Interface mutations in a minibinder against alkyl hydroperoxide reductase E

Target, alkyl hydroperoxide reductase E: MGADAPDEPLTVGDPAPDLTLPDTHGTPVRLADVEGPVMVVFFPFAFSGICTGELCELRDNLEDFEAAGVTLLGVSCDPVFSLRAWAEQQGFDFELLSDFWPHGDAARSFGVFDATRGRAGRGSFLLSDGVVRWSVVTEPGVARDLDGYREALATL

Starting binder, 79 residues: SNSMLMDEVVEAISDFLRENADDDEADAFKQQFKAMRKYGGGDDMEEFVEHQKRYFKAYMDDEELAELFDALMELVRSS

Backbone model:
Amino acid sequence: MGADAPDEPLTVGDPAPDLTLPDTHGTPVRLADVEGPVMVVFFPFAFSGICTGELCELRDNLEDFEAAGVTLLGVSCDPVFSLRAWAEQQGFDFELLSDFWPHGDAARSFGVFDATRGRAGRGSFLLSDGVVRWSVVTEPGVARDLDGYREALATL
Amino acid sequence: SNSMLMDEVVEAISDFLRENADDDEADAFKQQFKAMRKYGGGDDMEEFVEHQKRYFKAYMDDEELAELFDALMELVRSS
Repeated sequence: MGADAPDEPLTVGDPAPDLTLPDTHGTPVRLADVEGPVMVVFFPFAFSGICTGELCELRDNLEDFEAAGVTLLGVSCDPVFSLRAWAEQQGFDFELLSDFWPHGDAARSFGVFDATRGRAGRGSFLLSDGVVRWSVVTEPGVARDLDGYREALATL
Repeated sequence: SNSMLMDEVVEAISDFLRENADDDEADAFKQQFKAMRKYGGGDDMEEFVEHQKRYFKAYMDDEELAELFDALMELVRSS
């Protein structure tokens, strides 16, 4: 469990972790079972102003991901019900997955869990063919921008 | 009313978070509570408050903050 987690965020070429997380309705989603490339977007917590801005920008540009055949998944340590309420408030039409229990297990597997704050950091990972194809990690308080995601999509 | 008392406790928690963490966390807590009241189901509010208490205990471990979350939980349960 914690002993196997990487000390640093995953980078290009690293194996994609084999994880299963519940969506906003409690339905298990196994990352390896998602068809095509997957963009996993970790964020510290639902209802954050920065996280809201980031995910609204992704929502408003979801067509870019769809055109590339990429499934977009947002992940935080919030419980399913918080993520559902947030997604309903904001009109997010892509999946949010809960890393609440075991707490931060997915974030730890990707090397982006902040144990001091009990939250995921701002890390994004494009997964394809079982490996990380692209990644970005920003400091708390620094939003990831759309140009970075477009760069990721260009690697496909 | 319990609604007014809940708002006062939520504001006190937000003020504590603004002073001891940052503005984004303080504002997000208030918005999370408001959204849970509007969109959450029956027991979702209790789960939310317990989840937040656990998060901030791990982060700050402050007795005053813990007491505020306990007060909020009592108001939620009596609503």

The site consisted of target loops and helical segments presenting Phe45, Phe47, Pro79, Phe81 and Phe100, along with the polar Ser48, His103, Arg117 and Arg119. The starting binder met it with helices 2 and 3. All structures and outcomes here were predicted by computation, not measured, and real binding may differ. Each step was made on the running best, initially the starting design.

Step 1. Engineered into the running best, D24N+Q31M was predicted to loosen binding. On binder helix 2, Asp24 had hydrogen-bonded to target Ser48 and the Gly49 backbone, while Gln31 had rested on target Phe47. The variant had no reliable pose, and the loss of charge could not be separated from the loss of the polar amide.

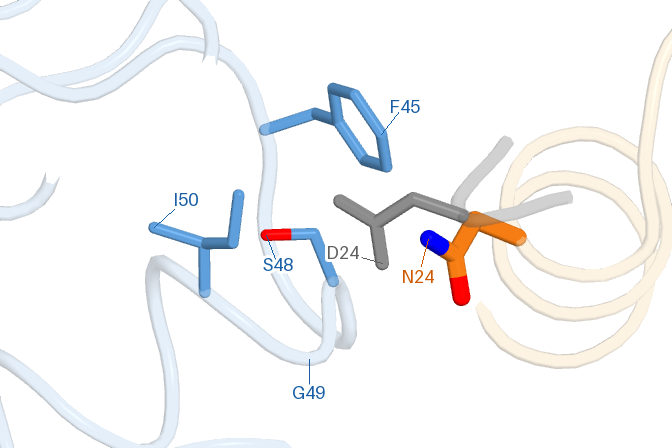
D24N near target Ser48 and Gly49, with the old side chain gray, the new one orange and target residues blue. Only one of the repeated predictions is pictured each time, with dashes for its possible hydrogen bonds; some don't hold up in repeat predictions, and the text doesn't count them.

Step 2. Upon D24E+Y59L, the complex was expected to form less readily. The mutations lengthened the acid facing target Ser48 and removed the helix 3 tyrosine that had lain against and hydrogen-bonded to target Arg117. Either could have mattered, as the binder could not be placed with confidence.

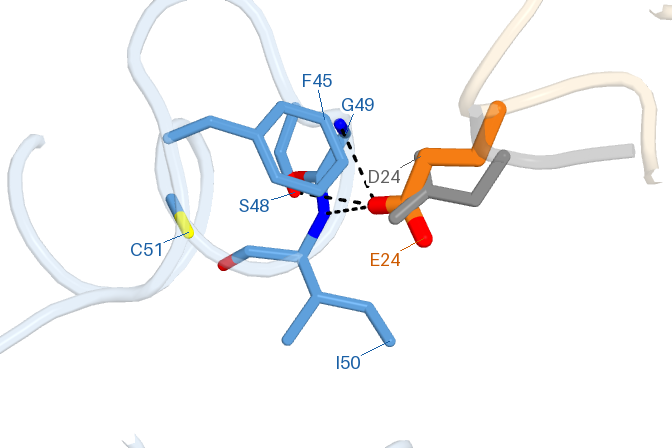
D24E beside target Ser48, Gly49 and Ile50.

Step 3. In predicted binding, E25D made the binder inferior to the running best. Binder Glu25, on helix 2, had formed a salt bridge with target Arg119. Aspartate kept the charge but perhaps lacked the reach, though no dependable pose confirmed this.

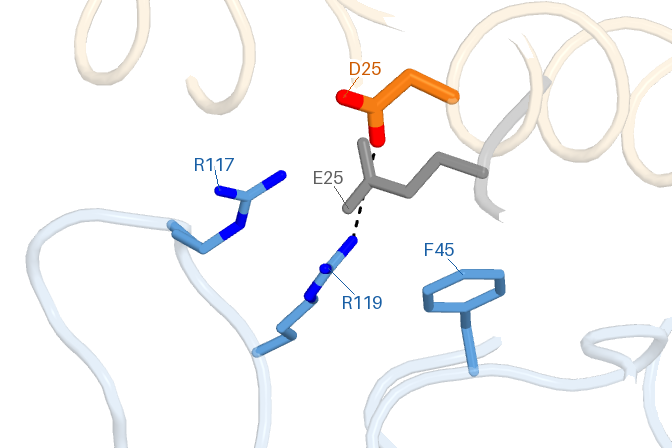
E25D with target Phe45, Arg117 and Arg119.

Step 4. Introducing D24N+E25Y weakened modelled binding. It neutralized both the binder acid facing target Ser48 and the one paired with target Arg119. Those charges may have helped position helix 2, but the new contacts were uncertain.

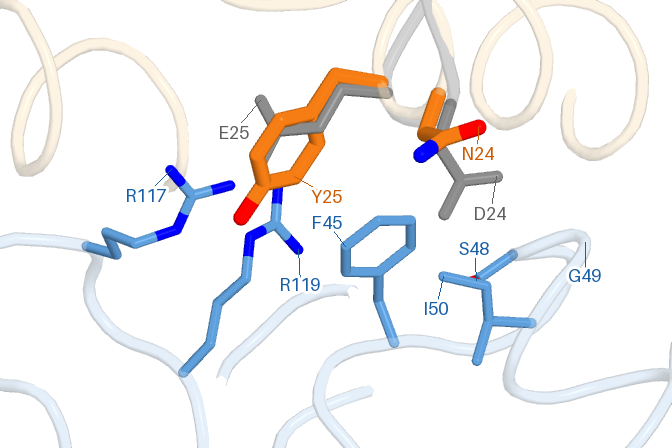
D24N+E25Y laid onto the earlier pose, near target Ser48, Gly49 and Arg119.

Step 5. With D24M, the complex was predicted to form less readily. A methionine side chain could not replace the hydrogen bonds to target Ser48 and Gly49, and no clear pose emerged. This single mutation suggested that a short acid suited binder position 24, consistent with the asparagine and glutamate variants.

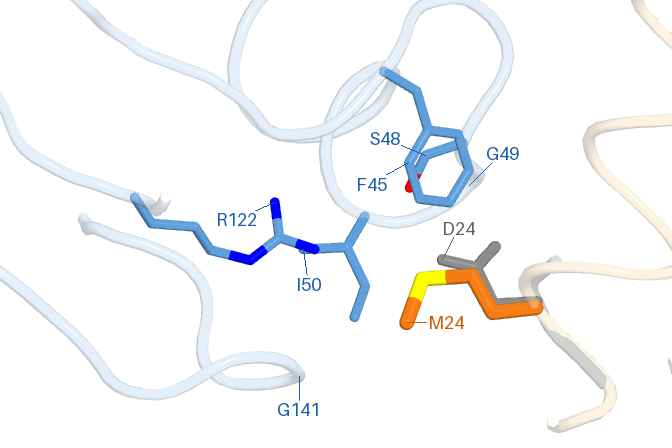
D24M laid onto the earlier pose, near target Ser48, Gly49 and Arg122.

Step 6. In computed binding, Q32G made the binder far superior to the running best, and it was carried forward. Gln32 on binder helix 2 had leaned on target Phe47, which glycine only grazed. Although glycine usually destabilizes a helix, removing the side chain may have let the binder settle closer.

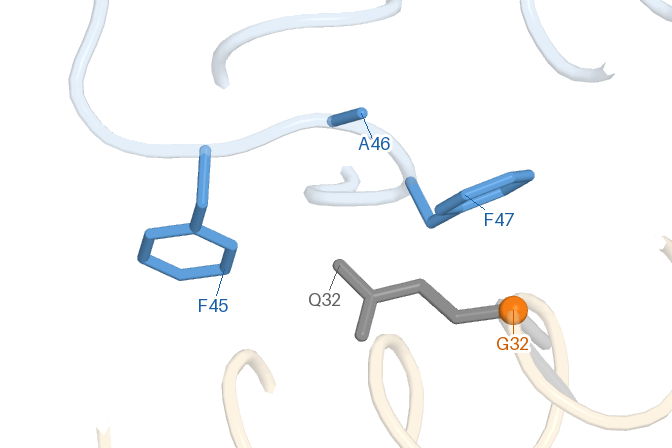
Q32G opposite target Phe45, Ala46 and Phe47.

Step 7. Built into the running best, D44V+Y55V greatly loosened predicted binding. On binder helix 3, Val44 still met target Phe81, as aspartate had. In the running best, binder Tyr55 lay against target Phe45 and Arg119 and hydrogen-bonded to Asp78 and the Pro44 backbone; valine only skimmed target His103, Arg117 and Gly118. Losing the polar ring was the likelier cause, and a new salt bridge from binder Asp24 to target Arg122 did not compensate.

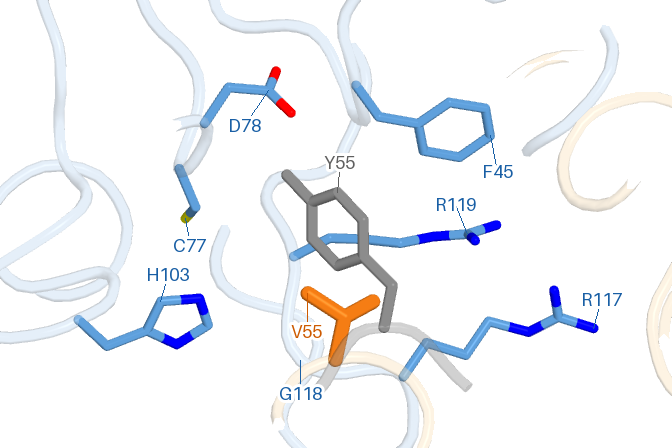
Y55V among target Phe45, Asp78, His103 and Arg119.

Step 8. Upon M36A, the modelled complex formed far less readily. Met36 on binder helix 2 had reached target Phe47, Phe81 and Ser82. The variant could not be reliably placed, probably because alanine left this largely hydrophobic space unfilled.

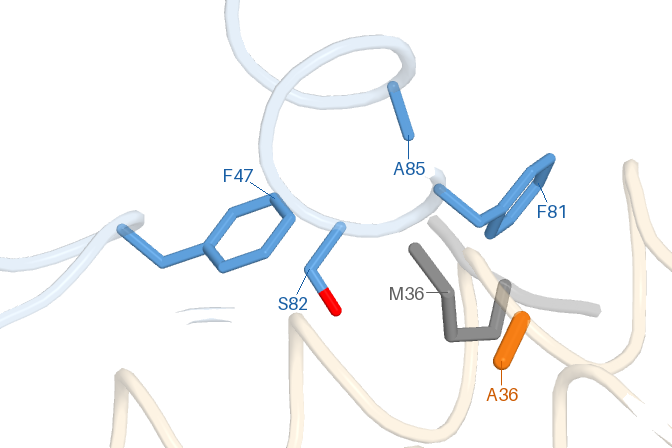
M36A facing target Phe47, Phe81 and Ser82.

Step 9. For expected binding, D44E+Y55H put the binder above the running best, and both mutations were kept. Binder Glu44 stayed against target Phe81. Binder His55 retained ring packing with target Phe45 and Arg119, exchanging tyrosine's hydrogen bonds for one to Arg119, while binder Glu25 lost a salt bridge to target Arg117. A compact polar ring may have suited the spot, but neither mutation was tried alone.

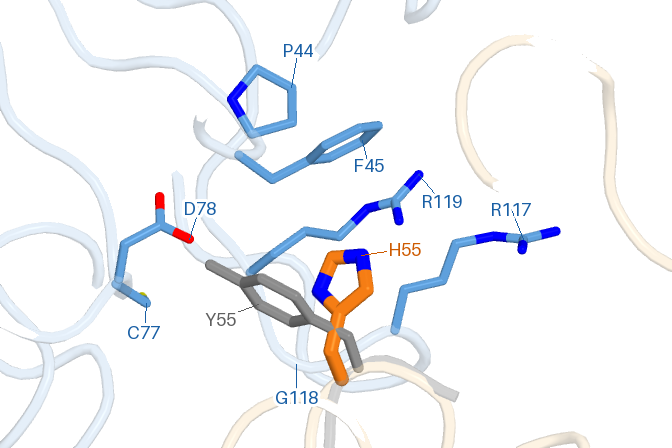
Y55H among target Pro44, Phe45, Asp78 and Arg119.

Step 10. Adding F48W+H51R to the running best sharply weakened computed binding. On binder helix 3, His51 had hydrogen-bonded to the target Cys77 backbone and nestled against Asp78, Pro79 and Phe100; arginine lay on target Phe100 and His103. Binder Trp48 pressed on target Pro79, whereas phenylalanine had only brushed Ser82. The binder shifted, suggesting that the two larger side chains together did not fit the earlier arrangement.

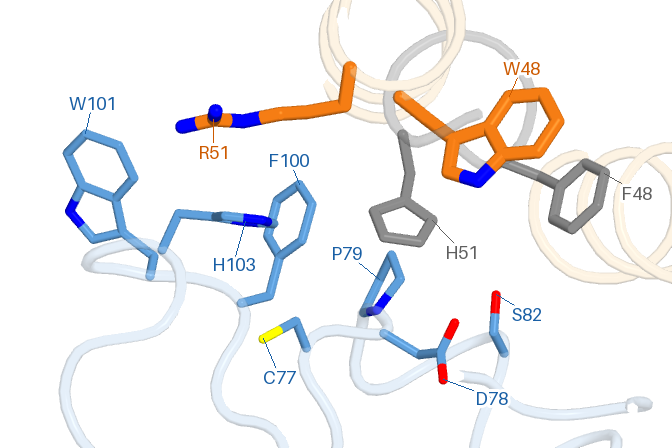
F48W+H51R near target Cys77, Pro79, Phe100 and His103.

Step 11. Upon Q31N+G32S+V76I, the complex was predicted to form far more readily, and this became the running best. Binder Asn31 packed against target Phe47, which glutamine had by then only grazed, and binder Ser32 gained a hydrogen bond to target Ser82. Position 76, on binder helix 4, made no lasting contact before or after. As the pose moved, binder Ala35, Met36 and Tyr39 gained target Phe81, Pro79 and Arg84 respectively, while binder Asp24 lost its hydrogen bond to target Ser48. Better seating of helix 2 plausibly explained the gain, though no single mutation could be credited.

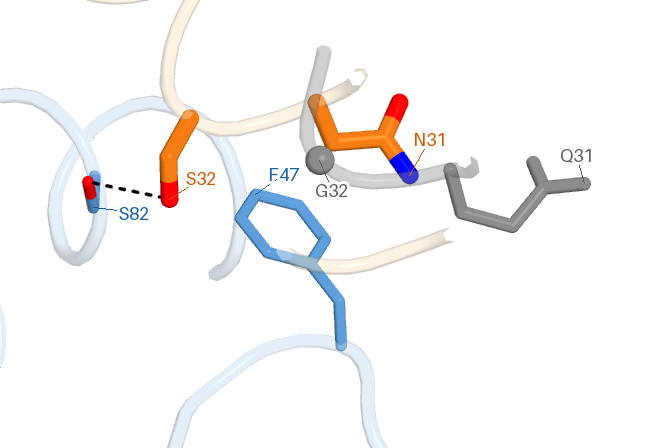
Q31N+G32S with target Phe47 and Ser82.

Step 12. In modelled binding, F48W+E67R left the binder far inferior to the running best. Binder residue 48 traded a faint contact with target Pro79 for one with Ser82, and position 67 on helix 4 had no steady partner either way. The binder moved, separating its Asn31 from target Phe47 and its Ser32 from target Ser82, which may have undone the previous gain.

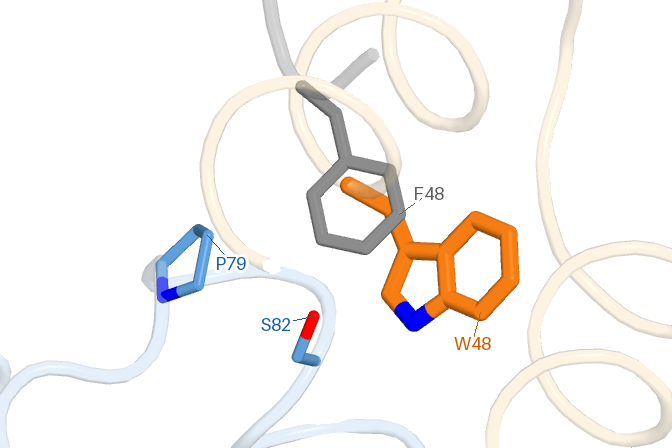
F48W beside target Pro79 and Ser82.

Step 13. Engineered into the running best, M45I was expected to loosen binding greatly. Neither side chain at this helix 3 position steadily touched the target, so direct contacts did not explain the result. Binder Ala35 lost target Phe81 and binder Met36 lost target Ser82, hinting that the branched isoleucine disturbed the binder's own helix packing.

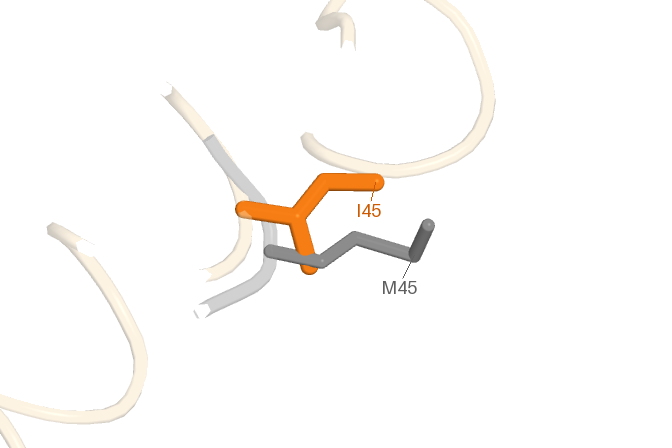
M45I, with no target residue near enough to draw.

Step 14. With F48W alone, the computed complex formed much less readily. As in step 12, the light touch moved from target Pro79 to Ser82, the pose changed, and binder Asn31 and Ser32 lost their partners. Tryptophan was therefore sufficient without E67R, presumably because its bulk altered how the helices sat.

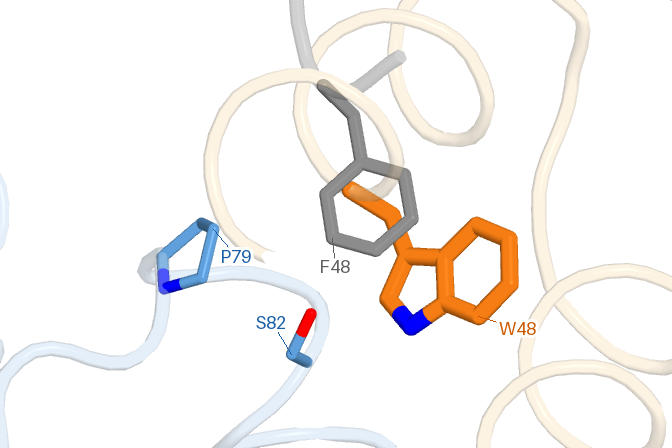
F48W with target Pro79 and Ser82.

Step 15. In predicted binding, A35I placed the binder far below the running best. The methyl group of Ala35, on binder helix 2, had sat against target Phe81. No trustworthy pose was found with isoleucine, which probably needed more room than the ring allowed.

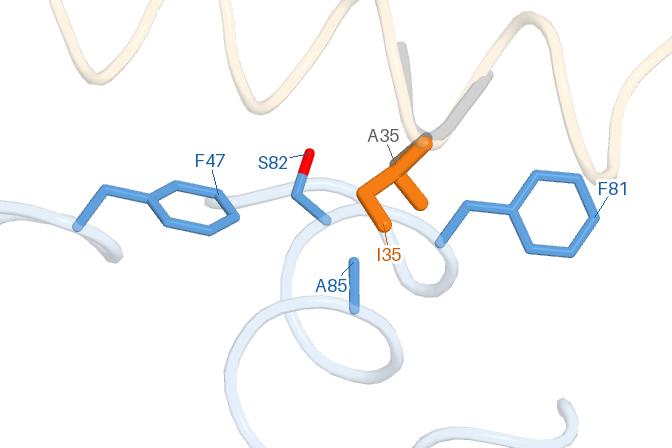
A35I laid onto the earlier pose, near target Phe47, Phe81 and Ala85.

Step 16. Introducing S32M+M36L+Y39F greatly weakened modelled binding. Binder Met32 lay against target Ala46, Phe47 and Ser82 but lacked serine's hydrogen bond. Binder Leu36 kept target Phe81 while losing Pro79 and Ser82. Binder Tyr39 had covered target Phe81, Arg84 and Ala85 and hydrogen-bonded to Glu88; phenylalanine, lacking the hydroxyl, scarcely reached Phe81. Any of these helix 2 losses could have contributed.

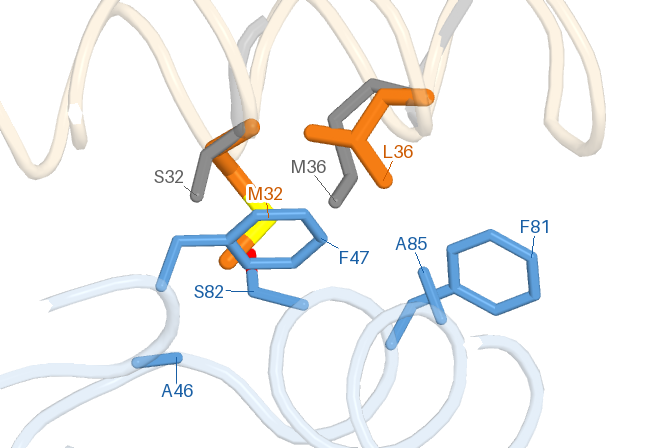
S32M+M36L near target Phe47, Phe81 and Ser82, with the old binder laid onto the new pose.

Step 17. Upon S32Q, the complex was expected to form less readily. Glutamine kept a hydrogen bond to target Ser82, added one to Asp78 and packed against Phe47 and Ser82, yet binder Ala35 came away from target Phe81. As step 6 had suggested, a long side chain here may have propped helix 2 off the surface despite making more contacts itself.

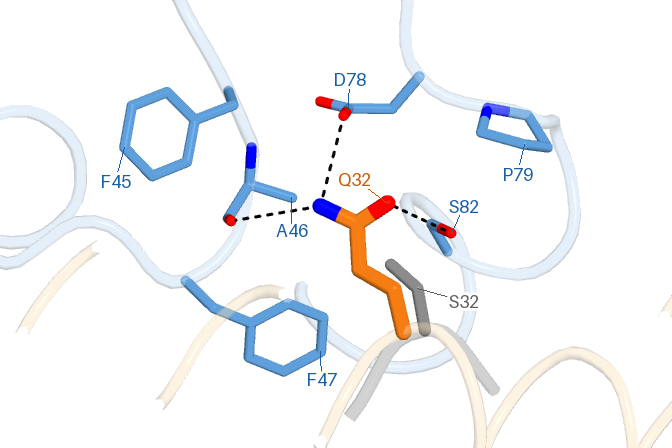
S32Q among target Phe47, Asp78 and Ser82.

The best design overall came from step 11 and differed from the start by Q31N+Q32S+D44E+Y55H+V76I. It had a confidently modelled interface and far better predicted binding than the starting binder.

Final sequence: SNSMLMDEVVEAISDFLRENADDDEADAFKNSFKAMRKYGGGDEMEEFVEHQKRHFKAYMDDEELAELFDALMELIRSS

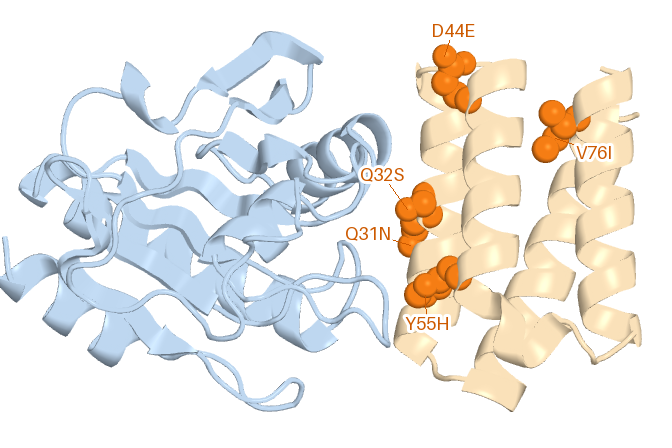
The final complex, with the target pale blue, the binder pale orange and side chains that differ from the start as orange spheres.

Against this target, the predictions favored a binder whose helix 2 fitted closely over target Phe47 and Phe81. That meant a small residue at binder position 32, with serine able to hydrogen-bond to target Ser82, plus alanine at 35 and a long, flexible methionine at 36. In the best design, binder Asn31 rested on target Phe47 and binder Tyr39 reached target Glu88. Early steps favored a short acid at binder position 24 for target Ser48 and Gly49, and a longer acid at 25 for target Arg119.

On binder helix 3, the favored combination was Glu44 against target Phe81, His51 against target Phe100 and His103, and His55 hydrogen-bonded to target Arg119, although these positions were only varied alongside others. The predictions argued against added bulk at binder positions 32, 35 and 48, trimming Met36, altering the acids at 24 and 25, and isoleucine at 45, even though that position made no steady contact with the target.